# Designing a Minibinder Against a Bacterial PIN Domain

PIN domains are often nucleases that cut RNA, but the problem here is one of surface chemistry. The site on this bacterial PIN domain-containing protein combines three kinds of terrain. Greasy helix faces are rich in leucine and phenylalanine, a strand has backbone groups free to pair, and glycine-rich loops offer little side chain to hold. A binder has to cover the grease, satisfy the exposed backbone and fit closely over the glycines.

Target sequence: MGTVVSTEAVLTEATHLLAGVAGGRASCVEFFLAGGAVLVPSSTASLRRARALLEKYADLPMDFADATLVALAEELDTTQVFTTDRTDFSVYRLADRRPFQILPEEL

The starting point is a 76-residue minibinder, mostly helical, with one short strand (residues 64 to 67) that pairs with the target's strands.

Starting design: MSEKSKKMIKRSEEIIKEQEEKGEPDYDDPNFVYALNFHKAFNGEFPFSDEVTDKLIEVIDKYFIFLPEKNLKKLN

Predicted complex (target, then binder):
């Protein structure tokens, strides 16, 4: 069975966005625990790659969470990403070559 | 609850139903797996308020990666 994955940097950003809602931060963590996505921890290697991506895309509004996702996708060899940020992800490349397949195509 | 949230919840339920009616659901279809995870997370032991639901849906529209079954070994 395929799976949905993300990074702790994304979780951190998500909890920040939910901080203005009563119980939002804890509920955000619960969403991931309840099976919303599998969290893949960073490594020294993934952080080195994230830094390189931030340098490569310095002229774009790439943030750390974006960089961790692109690095994770490279590690896992998948181009399939769920994002509403079609503008930025249409520019990013997997392993500096392959375009991302932005999902959902129609949801 | 917002109209966006209602639409997304309804659509995820439709996707699941369509796949189950096929008799051989495609567990490598990213939209199906996403809908399953979405449904599981929102129907677990700790139900979310309408306000939390609306904000979560705004957030979870961003930044997830789909990993096909053939690539699962790369997680470890």

Each round makes one or two substitutions in the baseline, the best design so far. All the structures and outcomes below are computed estimates, and only experiments could confirm them.

## Round 1: Y34L and E69Q

Y34, on the binder's second helix, rests against target F82 and L107. E69, on the last helix, hydrogen-bonds through its side chain to the backbone of target M1. Together, Y34L and E69Q are predicted to bind the target more tightly than the baseline, so both are carried forward. L34 now sits against target V4 and F82, while Q69 keeps its bond to M1. A compact greasy side chain probably suits this patch, though the pair doesn't show which substitution matters.

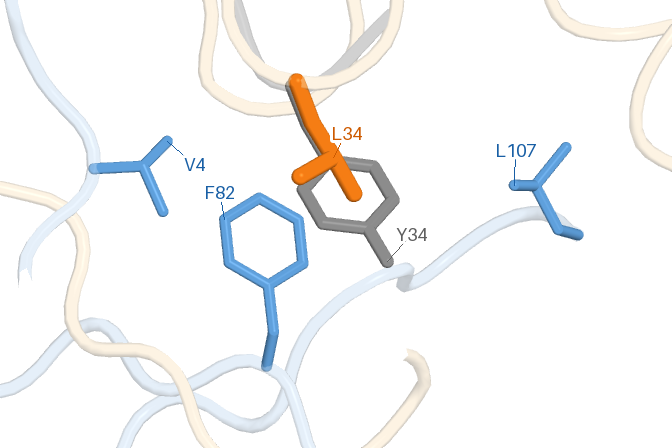
Y34L beside target V4, F82 and L107, with the old side chain gray, the new one orange and the target's residues blue. The close-ups each come from a single predicted structure, whose polar contacts are dashed; the discussion ignores those that don't recur across predictions.

## Round 2: K40W and L75H

K40, on helix 2, only grazes target A34 and G35. L75, near the binder's end, lies against target L76. Predicted affinity for the double variant, compared with the baseline, is lower, and neither substitution is kept. W40 settles against G35, but H75 has no steady contact. Losing a greasy partner for L76 may be part of the cost.

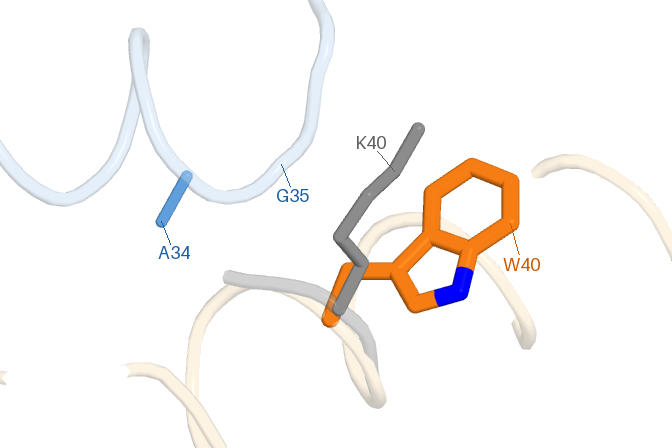
K40W beside target A34 and G35.

## Round 3: A41H and I65V

A41, on helix 2, touches target F31. I65, in the binder's strand, pairs with the backbone of target V5 and fills a greasy pocket formed by V5, L69, A73 and V81. This pair seems to hurt predicted binding badly, and the baseline stands. H41 actually gains contacts with A34 and G36, while the smaller V65 keeps its backbone pairing but loses touch with the side chains of V5 and V81. That thinner greasy contact may contribute, but the two effects can't be separated.

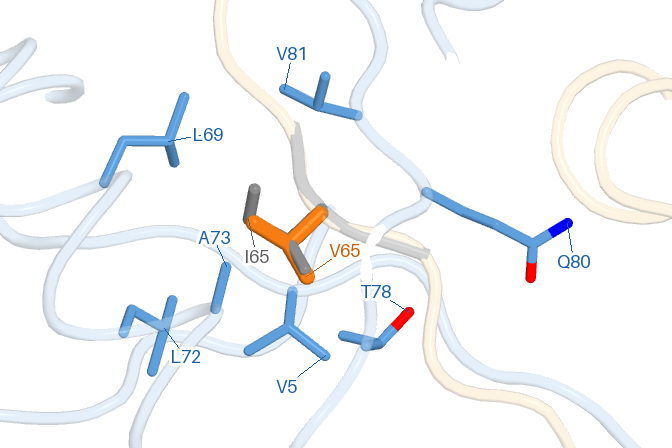
I65V among target V5, L69, L72, A73, T78, Q80 and V81.

## Round 4: F64S and I65T

F64 neighbors I65 in the strand. Its ring lies among target V4, S6, F32, A37 and F82, and its backbone pairs with F82. I65 is still in its pocket. The bottom line on F64S with I65T is much poorer predicted binding, so both are dropped. The model gives no trustworthy placement for this variant, so there are no new contacts to read. Trading two greasy side chains for small polar ones probably weakens the core of the interface.

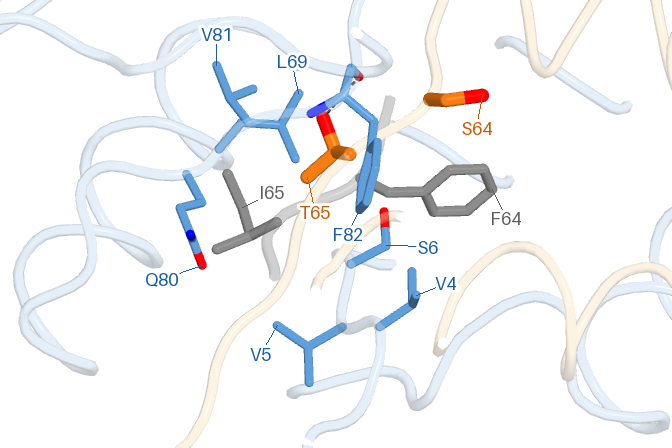
F64S and I65T near target V4, V5, S6, L69, Q80, V81 and F82.

## Round 5: N37S

N37, on helix 2, faces the target's glycine loop, touching G36 and hydrogen-bonding to its backbone through the side chain. On its own, N37S is predicted to bind about as tightly as the baseline, which stays unchanged. S37 still touches G36 but no longer makes the hydrogen bond, which suggests that bond adds little.

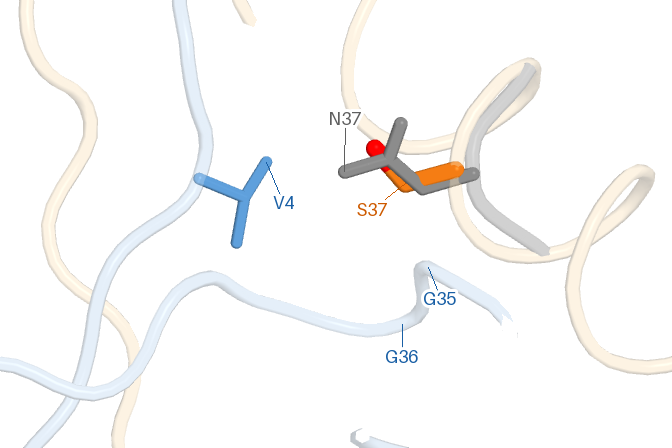
N37S beside target V4, G35 and G36.

## Round 6: N37S and I60T

N37S returns, now with I60T. I60, on helix 3, rests against target F31. Predicted affinity versus the baseline is similar, and neither substitution is adopted. S37 now bonds to the backbone of G35, and T60 still touches F31. Threonine probably retains enough greasy surface to serve here.

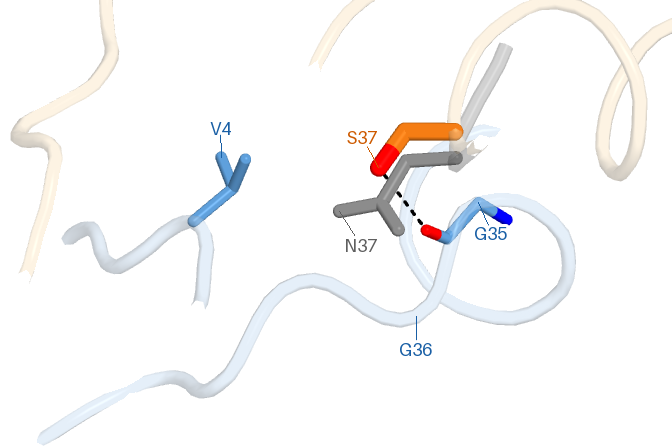
N37S, from the pair with I60T, beside target V4, G35 and G36.

## Round 7: L67A

L67 ends the binder's strand. Its backbone pairs with target T3, and its side chain reaches T3 and L76. The L67A substitution seems not to matter for predicted binding, and the baseline keeps its leucine. A67 holds the backbone pairing but gives up the side-chain contacts, so the pairing may count for more than the grease here.

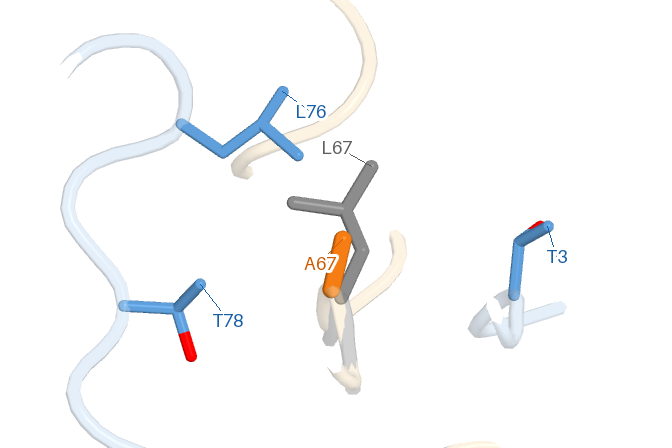
L67A beside target T3, L76 and T78.

## Round 8: N37Q

N37 is tested once more, this time with a longer side chain of the same polar type. The bottom line on N37Q is predicted binding unaffected, and N37 stays. Q37 bonds to the backbone of target V4, G35 and G36 and also touches V4. The extra hydrogen bonds bring no predicted gain, perhaps because they merely replace bonds to water.

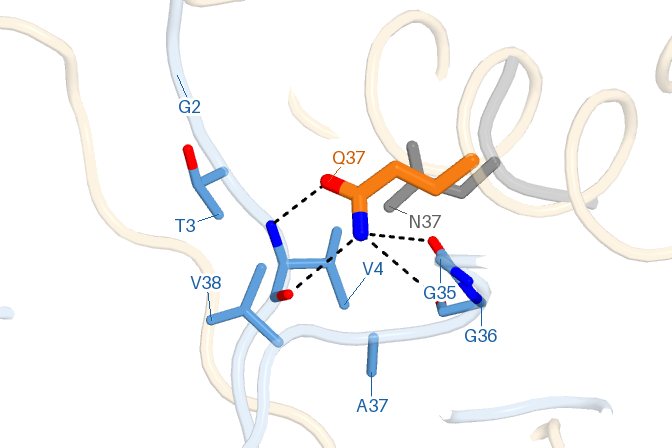
N37Q near target G2, T3, V4, G35, G36, A37 and V38.

## Round 9: L34D and E51F

L34, carried forward from round 1, sits against target V4 and F82. E51, at the start of helix 3, touches target V21. The double variant is predicted to bind far less tightly than the baseline, and both substitutions are rejected. D34 keeps only F82, while F51 still meets V21. A negative charge against greasy V4 and F82 is a likely problem, though E51F can't be cleared.

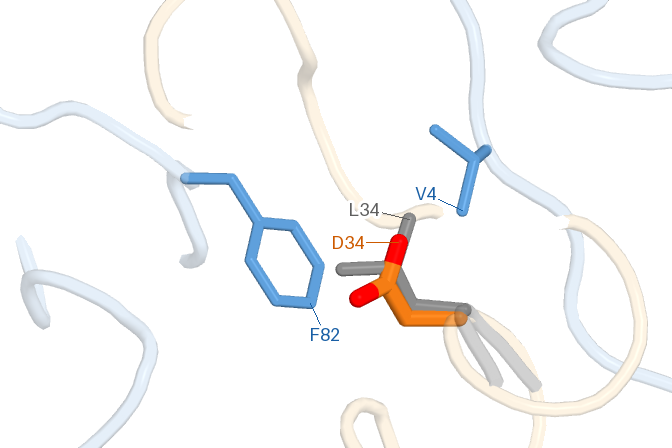
L34D beside target V4 and F82.

## Round 10: M8Y and D61Q

M8, on the first helix, has no steady contact with the target. D61, at the end of helix 3, lies against target T84 and pairs with it backbone to backbone. Predicted affinity versus the baseline is higher, so Y8 and Q61 both join it. Y8 now reaches target L107, while Q61 makes only passing contact with F82, T83 and T84. The new aromatic contact may help, but the pair doesn't reveal how the credit divides.

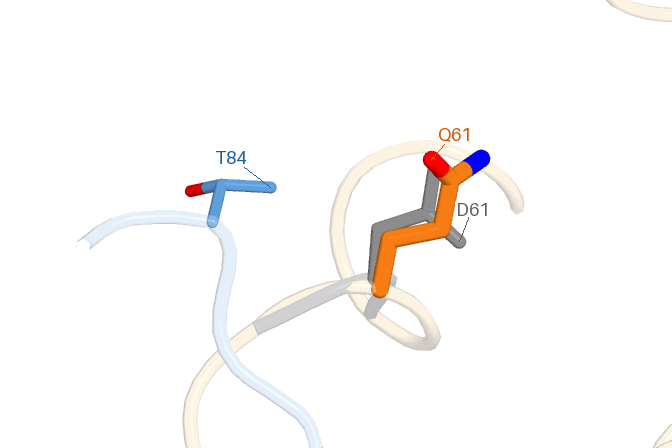
D61Q beside target T84.

## Round 11: Q69E

This substitution restores the starting residue at position 69, where Q69 touches target M1 and bonds to its backbone. Q69E seems not to matter for predicted binding, and Q69 stays. E69 makes the same contacts. That hints that Y34L did most of the work in round 1, although the surrounding design has since changed.

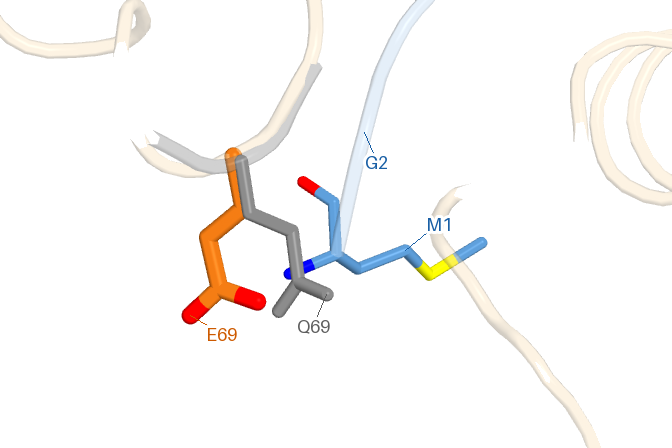
Q69E beside target M1 and G2.

## Round 12: V33Y and N37Q

V33, on helix 2, nestles against target G2 and T3. N37 is again paired with the backbone of G36. The bottom line on V33Y with N37Q is much poorer predicted binding, and the baseline holds. Y33 touches G2, T3 and V4, but Q37 loses its steady contacts. Since N37Q was neutral alone in round 8, the bulk of Y33 is the likelier culprit.

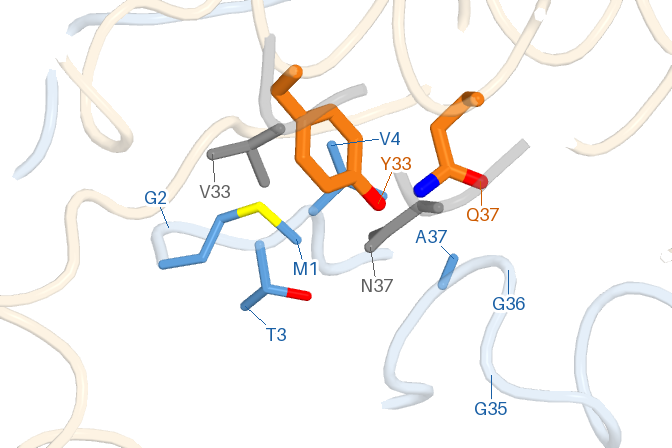
V33Y and N37Q near target M1, G2, T3, V4, G35, G36 and A37.

## Round 13: L34Q and F46H

L34 still covers target V4 and F82. F46, in the loop before helix 3, touches target S27 and E30. This double variant is predicted to bind about as tightly as the baseline, which isn't changed. Q34 keeps F82 but not V4, and H46 keeps E30 but not S27. Position 34 apparently accepts a polar side chain if it is uncharged.

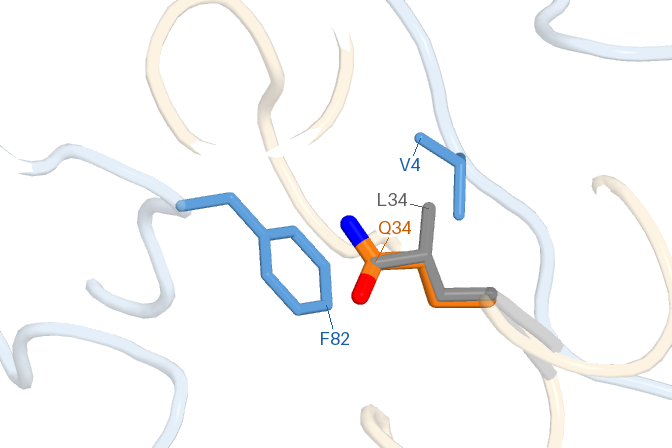
L34Q beside target V4 and F82.

## Round 14: P30V and I65R

P30, at the start of helix 2, touches target F82 and L103. I65 occupies its greasy pocket as before. Predicted affinity versus the baseline is far lower, and neither substitution is kept. The whole pose shifts: V30 holds only L103, and R65 forms salt bridges with target E13 and D66 while losing its backbone pairing with V5. A charged side chain probably can't replace isoleucine in this pocket, though P30V may also contribute.

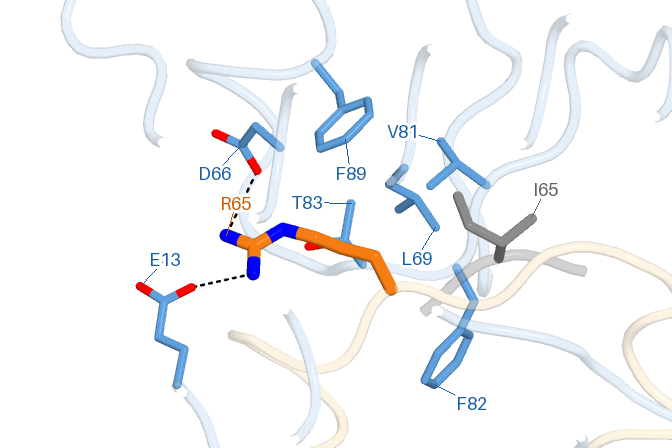
I65R near target E13, D66, L69, V81, F82, T83 and F89, with the old binder laid onto the new pose.

## Round 15: L67Y

L67 pairs with the backbone of target T3, and its side chain now touches T3, V5 and L76. The L67Y substitution seems to hurt predicted binding, so leucine remains. Y67 keeps the pairing and L76, but V33 loses G2 and T3, and N71 loses its bond to the backbone of L76. The larger ring may crowd its surroundings, which would fit with alanine being tolerated here.

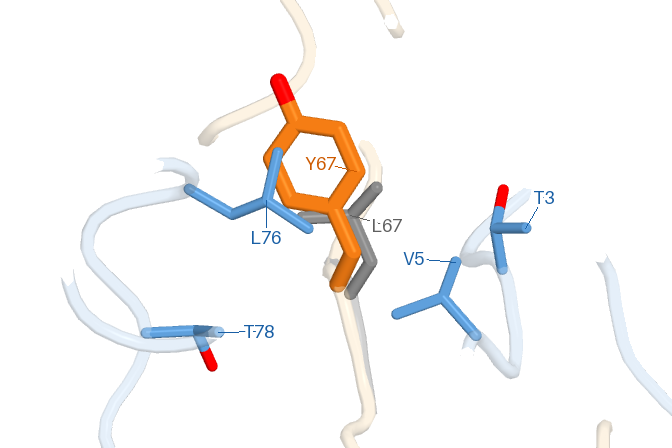
L67Y beside target T3, V5, L76 and T78.

## Round 16: K55L and N71Y

K55, on helix 3, lies along target L18 and V21. N71, on the last helix, bonds through its side chain to the backbone of target L76 and D77. The bottom line on K55L with N71Y is poorer predicted binding, and both are dropped. L55 keeps L18 only, and Y71 has no steady contact. The lost polar contacts of N71 are a plausible cause, but the pair leaves this open.

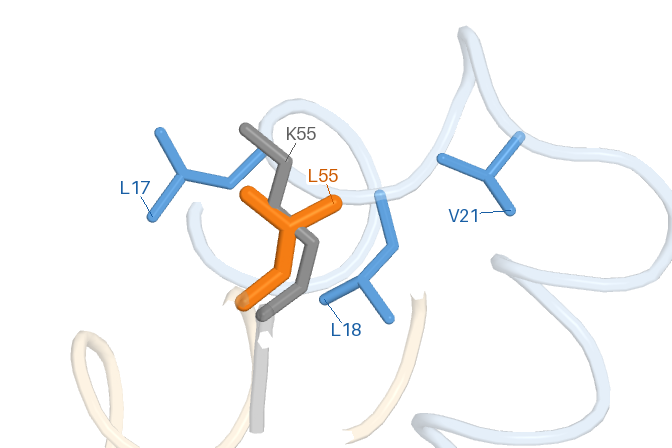
K55L beside target L17, L18 and V21.

## Round 17: D28M and K74M

D28, in the loop before helix 2, makes slight contact with target G2. K74, on the last helix, rests against target L76 and D77. Together, these substitutions are predicted to bind far less tightly than the baseline, which survives intact. M28 gains M1, while M74 keeps L76 but loses D77. Removing a positive charge beside acidic D77 may hurt, though D28M could share the blame.

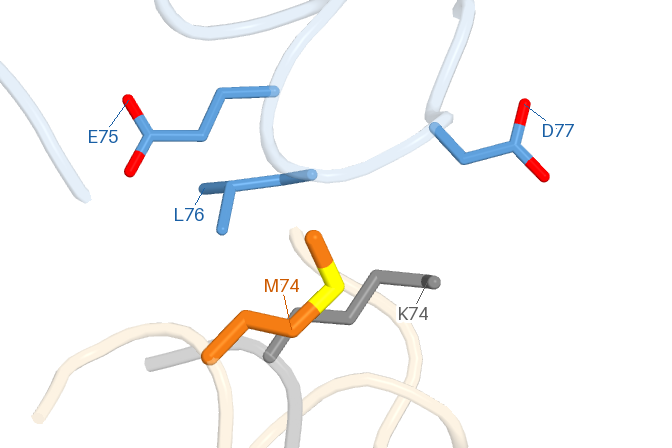
K74M beside target E75, L76 and D77.

## Round 18: F42L

F42, on helix 2, touched target F31 in the starting design but has no steady contact in the current baseline. Predicted affinity versus the baseline is higher, so L42 is carried forward. It makes no steady contact either. Elsewhere, Q61 gains a backbone pairing with target T83 and N37 loses its bond to G36. These contacts don't clearly explain the gain.

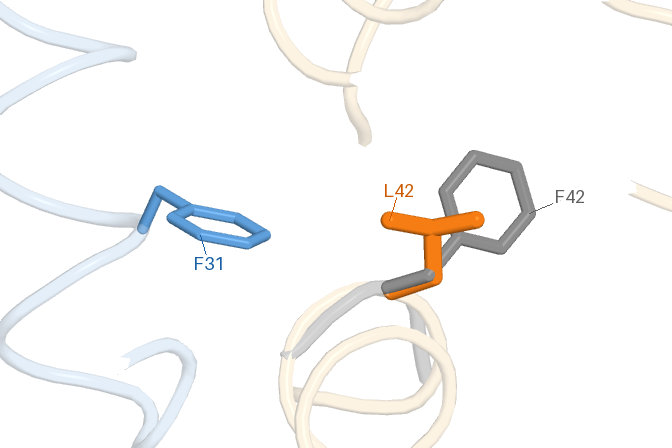
F42L near target F31.

## The final design

The best design overall is the round 18 variant, which carries Y34L, E69Q, M8Y, D61Q and F42L. It is predicted to bind far more tightly than the starting design.

Final design: MSEKSKKYIKRSEEIIKEQEEKGEPDYDDPNFVLALNFHKALNGEFPFSDEVTDKLIEVIQKYFIFLPQKNLKKLN

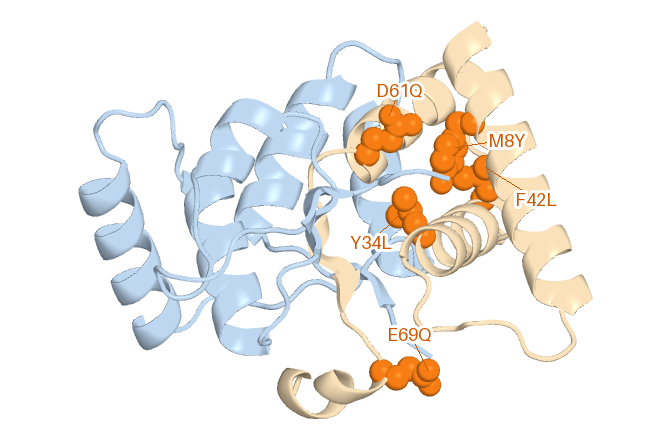
The whole final complex, with the target pale blue, the binder pale orange and the side chains that differ from the start shown as orange spheres.

## What this target wants from a binder

The predictions favor a greasy strand at the center of the binder. F64 and I65 sit among the target's greasy side chains while their backbones pair with its strands. Every variant that changed I65, whether to valine, threonine or arginine, fared far worse. Each also carried a second substitution, so the case for isoleucine is strong but not isolated. At 67, leucine or alanine serves, while tyrosine looks too large.

On helix 2, position 33 favors a compact valine, and tyrosine is probably best avoided. Position 34 suits leucine and seems to tolerate glutamine, but aspartate is a risk beside target V4 and F82. Position 37, over the glycine loop, is forgiving: asparagine, serine and glutamine score alike in prediction, so extra hydrogen bonds there are a poor place to seek gains. Leucine is favored at 42, for reasons the contacts leave unclear.

On the last helix, glutamate and glutamine look interchangeable at 69. Keeping N71 and K74 near target L76 and D77 seems prudent, as does keeping L75 against L76, though these positions were changed only in pairs. Y8 and Q61 are favored as a pair, with their separate contributions unknown.

The broad lesson is to match grease with compact grease, preserve the strand pairing, and be wary of charge or bulk in the central pocket. A new contact alone is no guarantee of tighter predicted binding.